# Editing a nanobody against a peptidase inhibitor of family I36

The target was a family I36 peptidase inhibitor from Actinomycetes.

Target sequence: MRSRTLSVAFGTAIMMGGAIFGAAPAQAAGCPADSLCLYNDTDYEGIEYDFRSRLGCITLNAVLNGQANDRASSLYNNTGLVQRLYQDYEEGGKYIKISPGQAYADLRSIGIWNADHSYAGVNTFNDRISSFCGSNS

Starting nanobody, numbered sequentially along the chain: QVQLVETGGGLVQPGGSLKLSCAASGSISGFFELGWYRQAPGKQRELVATMYIDGGTYSEDSVKGRFTISRDNAKNTVYLQMNSLKPEDTAVYYCNAYRAGYPSTDYWGQGTQVTVSS

All structures and binding outcomes described here were predicted by computation, and none came from an assay.

## The interface around target Arg52 and Phe51

Trial 1 made two edits in the binder's CDR3, Tyr98→Lys and Asp106→Glu, and the pair was predicted to be very harmful. In the starting design, Tyr98 lay against target Arg52 and hydrogen-bonded to its backbone, while Asp106 formed a salt bridge with the same arginine. The variant could not be placed reliably. Lysine may have brought an unwelcome positive charge near Arg52, but neither edit was tested alone.

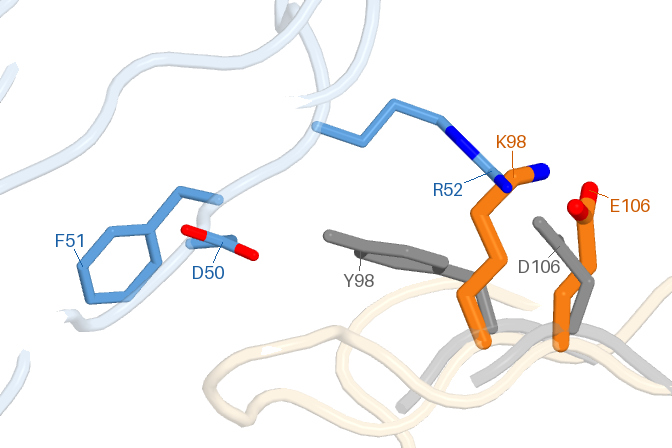
Tyr98→Lys and Asp106→Glu overlaid on the earlier pose, with old side chains gray, new ones orange, and target Asp50, Phe51 and Arg52 blue. Only one of the repeated predictions is pictured each time, with dashes for its possible hydrogen bonds; the description keeps to bonds found in a majority of the models.

Trial 2 combined Phe32→Trp in CDR1 with Ser104→His in CDR3. The calculation favored the pair, and this design became the incumbent, the best so far. Phe32 had rested on target Phe51, Ile58 and Phe132. The larger tryptophan kept those contacts, reached Leu60 and Leu64, and hydrogen-bonded to the Arg52 backbone. His104 packed against and hydrogen-bonded to target Asp50, which serine had only grazed. Elsewhere, binder Glu33 gained a salt bridge with Arg52, and binder Tyr102 moved from target Glu48 to Ile47 and Tyr49.

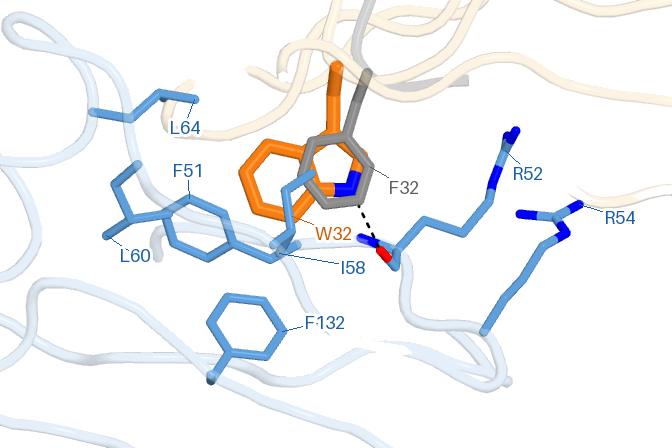
Phe32→Trp among target Phe51, Arg52, Ile58, Leu60, Leu64 and Phe132.

In trial 3, the reversal Trp32→Phe was predicted to destabilize the complex. Phenylalanine touched target Phe51, Ile58 and Val63, but it lacked the indole NH that could bond to the Arg52 backbone. Hydrogen bonds from binder Tyr98 and Gly101 to the target backbone were also lost. Because His104 stayed in place, this comparison showed that tryptophan contributed in its own right.

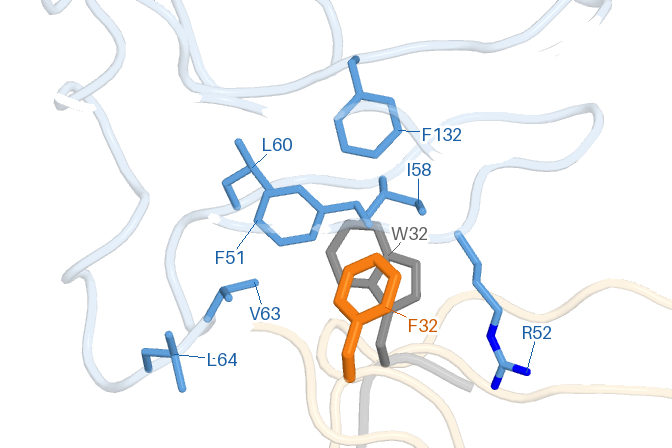
Trp32→Phe beside target Phe51, Arg52, Ile58, Val63 and Phe132.

## The target strand and the neighboring hydrophobic patch

Trial 4 paired Tyr98→Phe with Tyr102→Trp in CDR3, and the predicted effect was strongly negative. In the incumbent, Tyr98 hydrogen-bonded to the backbone of target Asp50 and Arg52, and Tyr102 covered Ile47 and Tyr49. No dependable pose emerged for the variant. Either the missing hydroxyl at 98 or the bulkier ring at 102 could have been responsible.

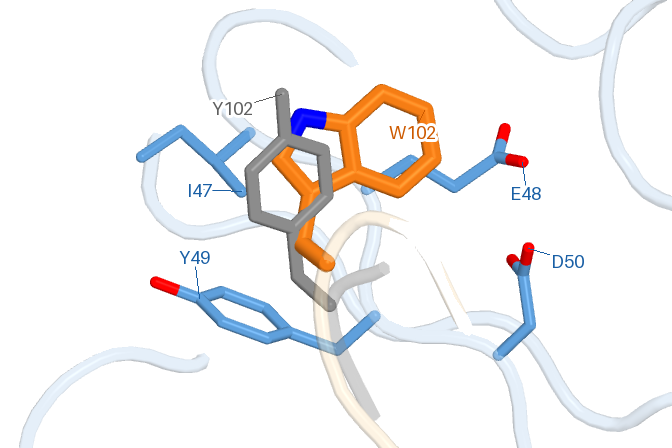
Tyr102→Trp overlaid on the earlier pose, near target Ile47, Glu48, Tyr49 and Asp50.

Ala100→Ser, the only edit in trial 5, was heavily disfavored by the calculation. This CDR3 alanine had sat against target Phe51, and with serine the binder had no well-defined position. Serine adds only a hydroxyl, so the likely cost was burying a polar group against an aromatic ring.

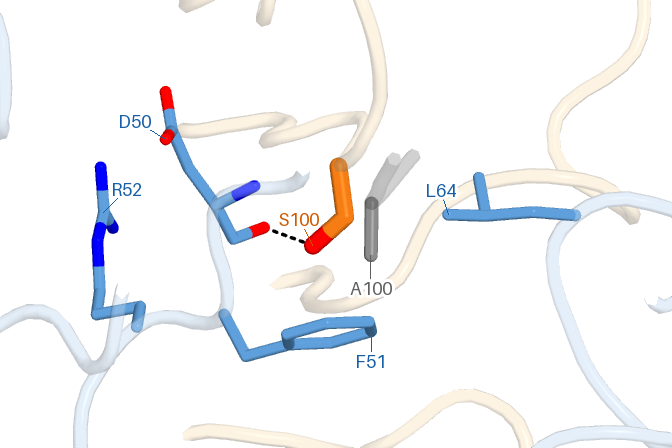
Ala100→Ser with target Asp50, Phe51, Arg52 and Leu64.

Trial 6 introduced Trp32→Asp, which was predicted to destabilize the complex severely. Tryptophan had spanned the target's hydrophobic patch around Phe51, Ile58 and Phe132, whereas the aspartate variant gave no credible complex. A short carboxylate covers little nonpolar surface and is costly to remove from water, which probably explained the result.

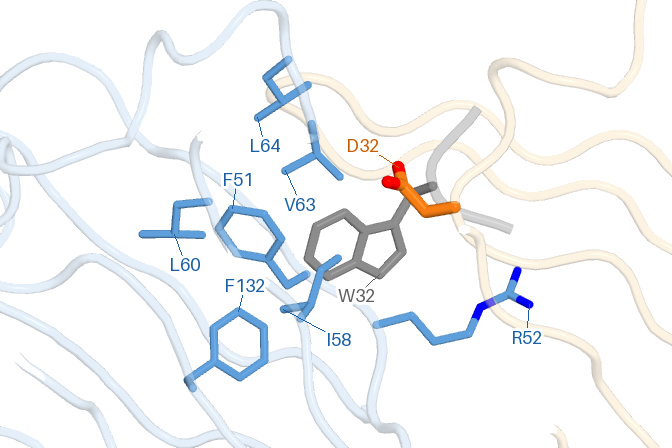
Trp32→Asp facing target Phe51, Ile58, Leu60, Leu64 and Phe132.

Trial 7 joined Trp32→Ile to Asp54→Val in CDR2, with a large negative predicted effect. Both original residues had touched target Ile58, and the variant's placement was uncertain. Hydrophobic character alone may not have been enough at 32, since branched isoleucine lacks a broad aromatic face, although the valine could also have caused the loss.

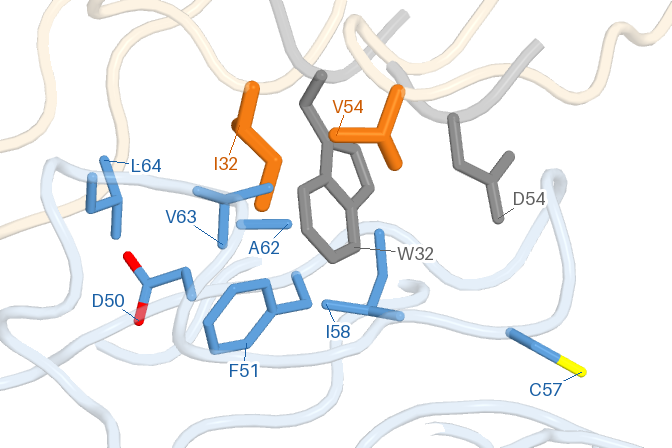
Trp32→Ile and Asp54→Val near target Phe51, Ile58, Val63 and Leu64.

In trial 8, Thr50→Glu in CDR2 and Gly101→Trp in CDR3 were together predicted to be very harmful. Binder Thr50 had only brushed target Arg54, while Gly101 made a backbone-to-backbone hydrogen bond with target Asp50. Both edits added bulk and one added charge, but without a trustworthy pose the contacts could not show which mattered.

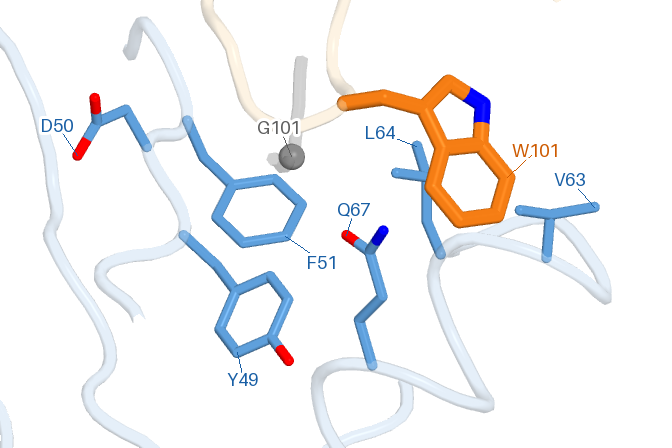
Gly101→Trp overlaid on the earlier pose, with target Tyr49, Asp50, Phe51 and Leu64.

## The rim near target Asp50 and the aromatic core

Trial 9 made Gly56→Asn in CDR2 and His104→Ser in CDR3. The pair was predicted to be helpful, and both edits entered the incumbent. Asn56 lightly touched target Cys57, where glycine had made no lasting contact. Ser104 kept the packing and hydrogen bond to target Asp50 with a smaller side chain, while binder Glu33 lost its salt bridge to Arg52. These changes offered no clear explanation for the gain.

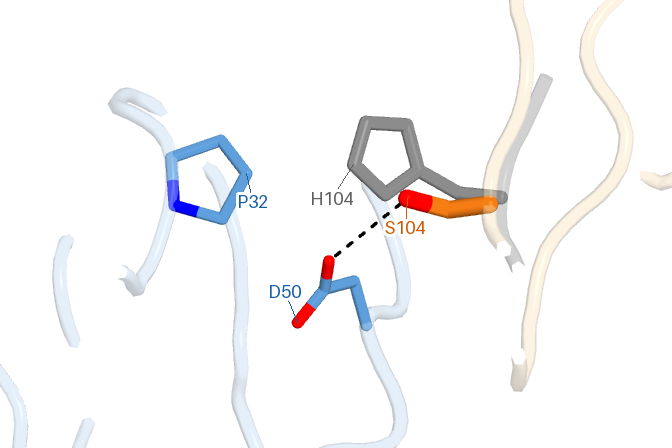
His104→Ser beside target Pro32 and Asp50.

Trial 10 tested Pro103→Lys in CDR3, which was predicted to stabilize the complex and was carried forward. Proline had made no persistent contact, and lysine only just reached target Glu48. A loose attraction between opposite charges may have helped, as may freeing the loop backbone from the proline ring.

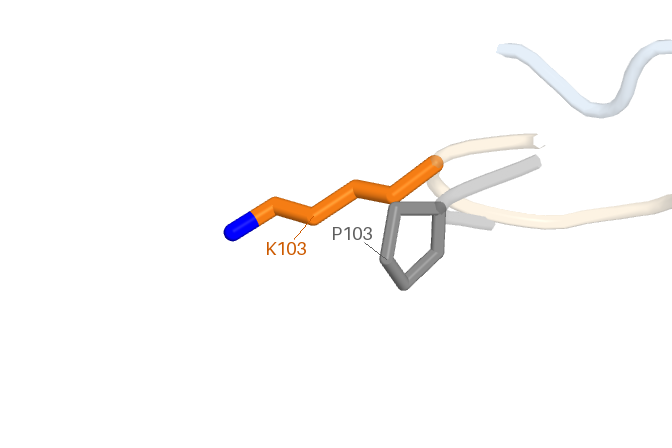
Pro103→Lys, with no target residue near enough to be drawn.

Trial 11 applied Trp32→Asp to the updated incumbent, and the calculation again disfavored it strongly. Here tryptophan had contacted target Phe51, Ile58, Leu60, Val63 and Phe132, and its replacement left no reliable pose. The edits at the rim evidently could not compensate.

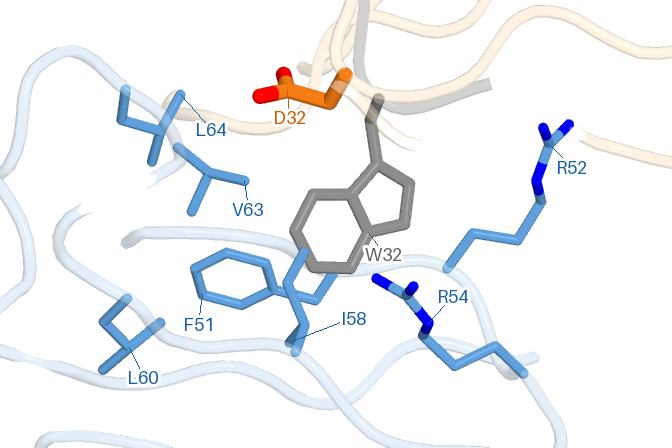
Trp32→Asp among target Phe51, Arg52, Ile58, Leu60 and Val63.

For Ser104→Thr, in trial 12, the predicted effect was negative. Threonine still lay against target Asp50 but no longer hydrogen-bonded to it, perhaps because the added methyl turned the hydroxyl away. Binder Tyr37, Leu47 and Tyr52 gained interactions with target Arg54, while binder Asp54 lost its salt bridge to that arginine and Ile53 left target Val63.

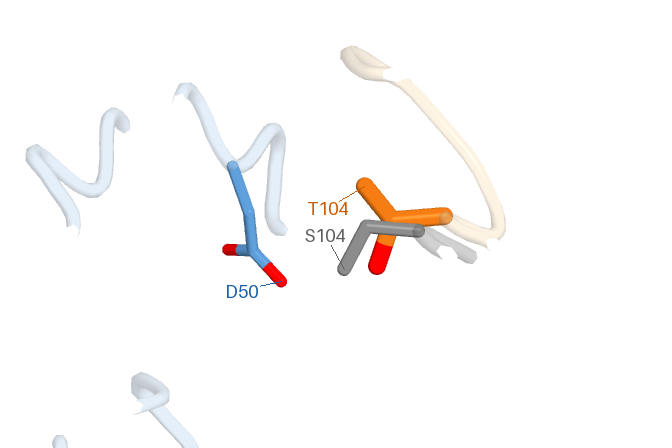
Ser104→Thr next to target Asp50.

Trial 13 combined Tyr52→Arg in CDR2 with Tyr98→Ile and was predicted to destabilize the complex greatly. The two binder tyrosines had leaned on target Arg54 and Arg52, respectively, and the variant found no convincing fit. Aromatic rings pack well against arginine, so removing both while adding a positive charge was plausibly a poor match for this surface.

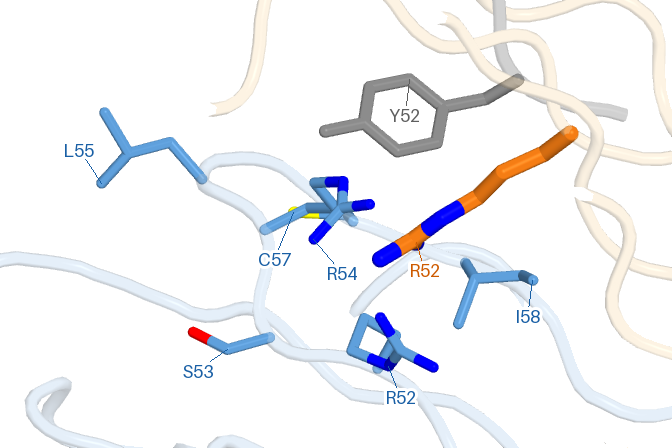
Tyr52→Arg near target Arg52, Arg54, Leu55 and Ile58.

Trial 14 made four edits: Trp32→Asp, Tyr102→Thr, Lys103→Ser and Ser104→Thr. The set was predicted to be highly harmful. The original residues had covered the hydrophobic patch and the target stretch from Ile47 to Asp50, and no new contacts could be assigned with confidence. Asp32 alone had been enough for such a loss, so little could be learned about the other edits.

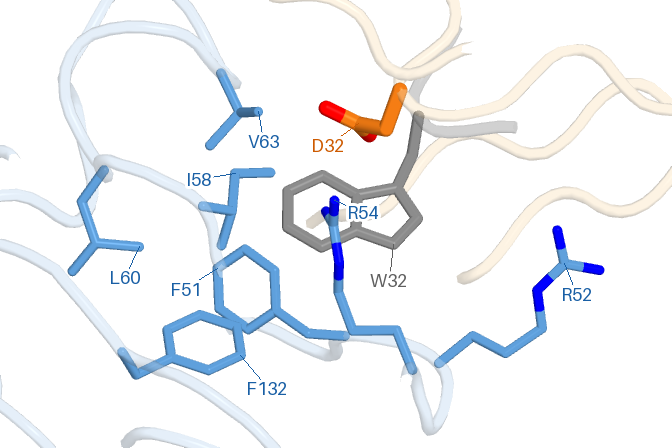
Trp32→Asp with target Phe51, Ile58, Leu60, Val63 and Phe132.

The calculation disfavored Ser104→His, the edit of trial 15. Histidine kept the hydrogen bond to target Asp50 and also reached target Pro32. Binder Glu33 regained its salt bridge to Arg52, and binder Ile53 moved from target Val63 to Ile58. The added contacts did not account for the outcome, but this single edit established that serine was preferred in this background.

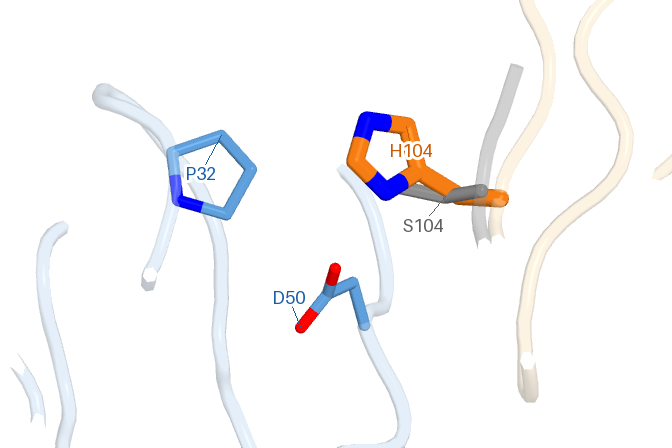
Ser104→His beside target Pro32 and Asp50.

## CDR2 and the surface around target Ile58

Trial 16 coupled Trp32→Asp with Tyr52→Phe, and the predicted effect was sharply negative. In the incumbent, Trp32 occupied the hydrophobic patch and Tyr52 rested on target Arg54. The variant had no settled placement. Aspartate at 32 probably dominated, leaving the value of the Tyr52 hydroxyl unresolved.

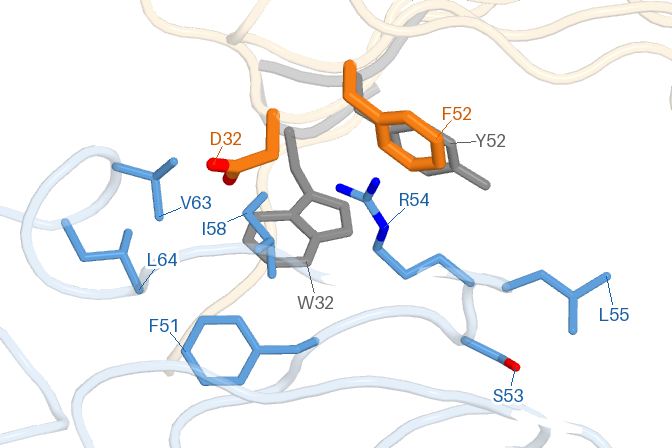
Trp32→Asp and Tyr52→Phe overlaid on the earlier pose, with target Phe51, Arg54 and Ile58.

Trial 17 edited all three loops with Trp32→Tyr, Ile53→Leu, Gly101→Trp and Lys103→Asn. Together they were predicted to stabilize the complex, and the variant became the incumbent. In a shifted pose, Tyr32 lay against target Phe51, Arg52 and Ile58 and kept the hydrogen bond to the Arg52 backbone. Trp101 traded glycine's backbone hydrogen bond for packing against target Tyr49, Phe51 and Leu64. Leu53 touched target Val63 as isoleucine had, and Asn103 made no lasting contact.

Elsewhere, binder Glu33 gained salt bridges with target Arg52 and Arg54, and framework Leu47 met Arg54. Binder Tyr52 lost its packing on Arg54, Asp54 its salt bridge there, and Tyr102 its contact with target Tyr49. The smaller ring at 32 may have let Trp101 share the hydrophobic surface, but no edit was isolated. Gly101→Trp had also been part of trial 8, which showed the risk of judging an edit by one combination.

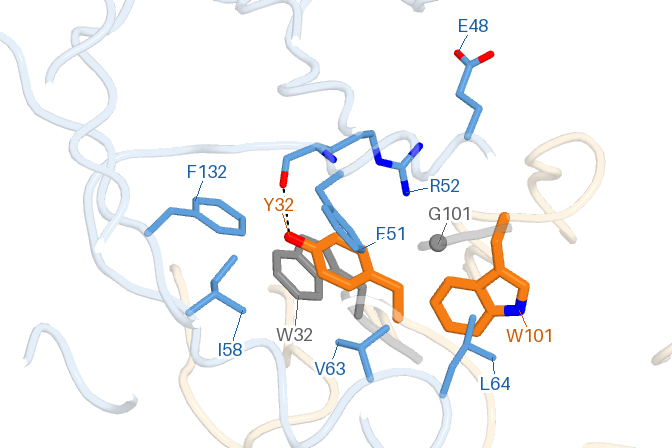
Trp32→Tyr and Gly101→Trp among target Phe51, Arg52, Ile58 and Leu64.

Trial 18 tested Asp54→Thr in CDR2, and it was predicted to be very harmful. Aspartate had lain against target Ile58 and hydrogen-bonded to the Thr59 backbone. Threonine merely touched Thr59, and binder Tyr32 also lost contact with Ile58. The carboxylate may therefore have anchored CDR2 to this strand and helped hold neighboring CDR1 in place.

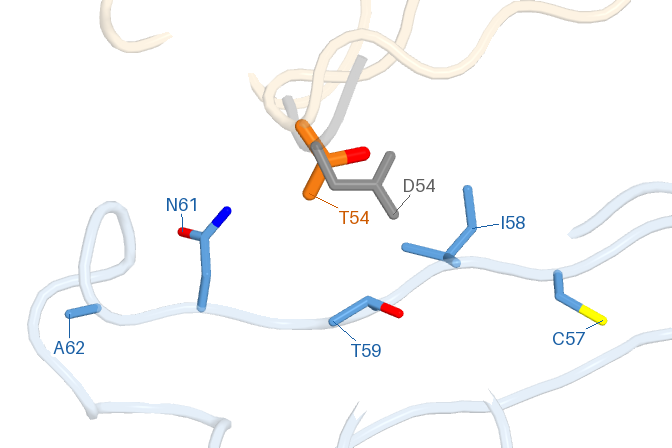
Asp54→Thr beside target Cys57, Ile58, Thr59 and Ala62.

## The interface as a whole

The best design was that of trial 17, which the calculation favored over the start by a wide margin. It carried Phe32→Tyr, Ile53→Leu, Gly56→Asn, Gly101→Trp and Pro103→Asn.

Final sequence: QVQLVETGGGLVQPGGSLKLSCAASGSISGFYELGWYRQAPGKQRELVATMYLDGNTYSEDSVKGRFTISRDNAKNTVYLQMNSLKPEDTAVYYCNAYRAWYNSTDYWGQGTQVTVSS

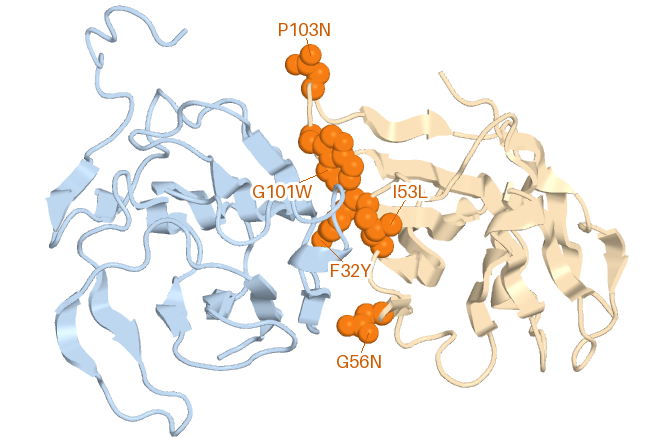
The final complex, with the target pale blue, the binder pale orange and the side chains that differ from the start as orange spheres.

The predictions favored a binder that covered the target's hydrophobic surface around Phe51 and Ile58 with aromatic rings. At binder position 32 this meant a ring able to donate a hydrogen bond: tryptophan, or tyrosine in the design that also carried Trp101. Small, nonpolar Ala100 and an aliphatic residue at 53 completed the cover.

Around that core, the favored design met target Arg52 with binder Glu33, Asn96, Tyr98 and Asp106, and target Arg54 with Glu33, Leu47, Tyr52 and Tyr58. It held the backbone of the target's strands through binder Asp54, Asn56, Tyr98 and Ala100, and offered target Asp50 the small hydroxyl of Ser104.

The clearest edits to avoid were aspartate at 32, serine at 100 and threonine at 54, with smaller predicted penalties for threonine or histidine at 104. Every variant that replaced Tyr98 was also strongly disfavored, although each carried a second edit, so the predictions supported keeping that tyrosine without isolating its contribution.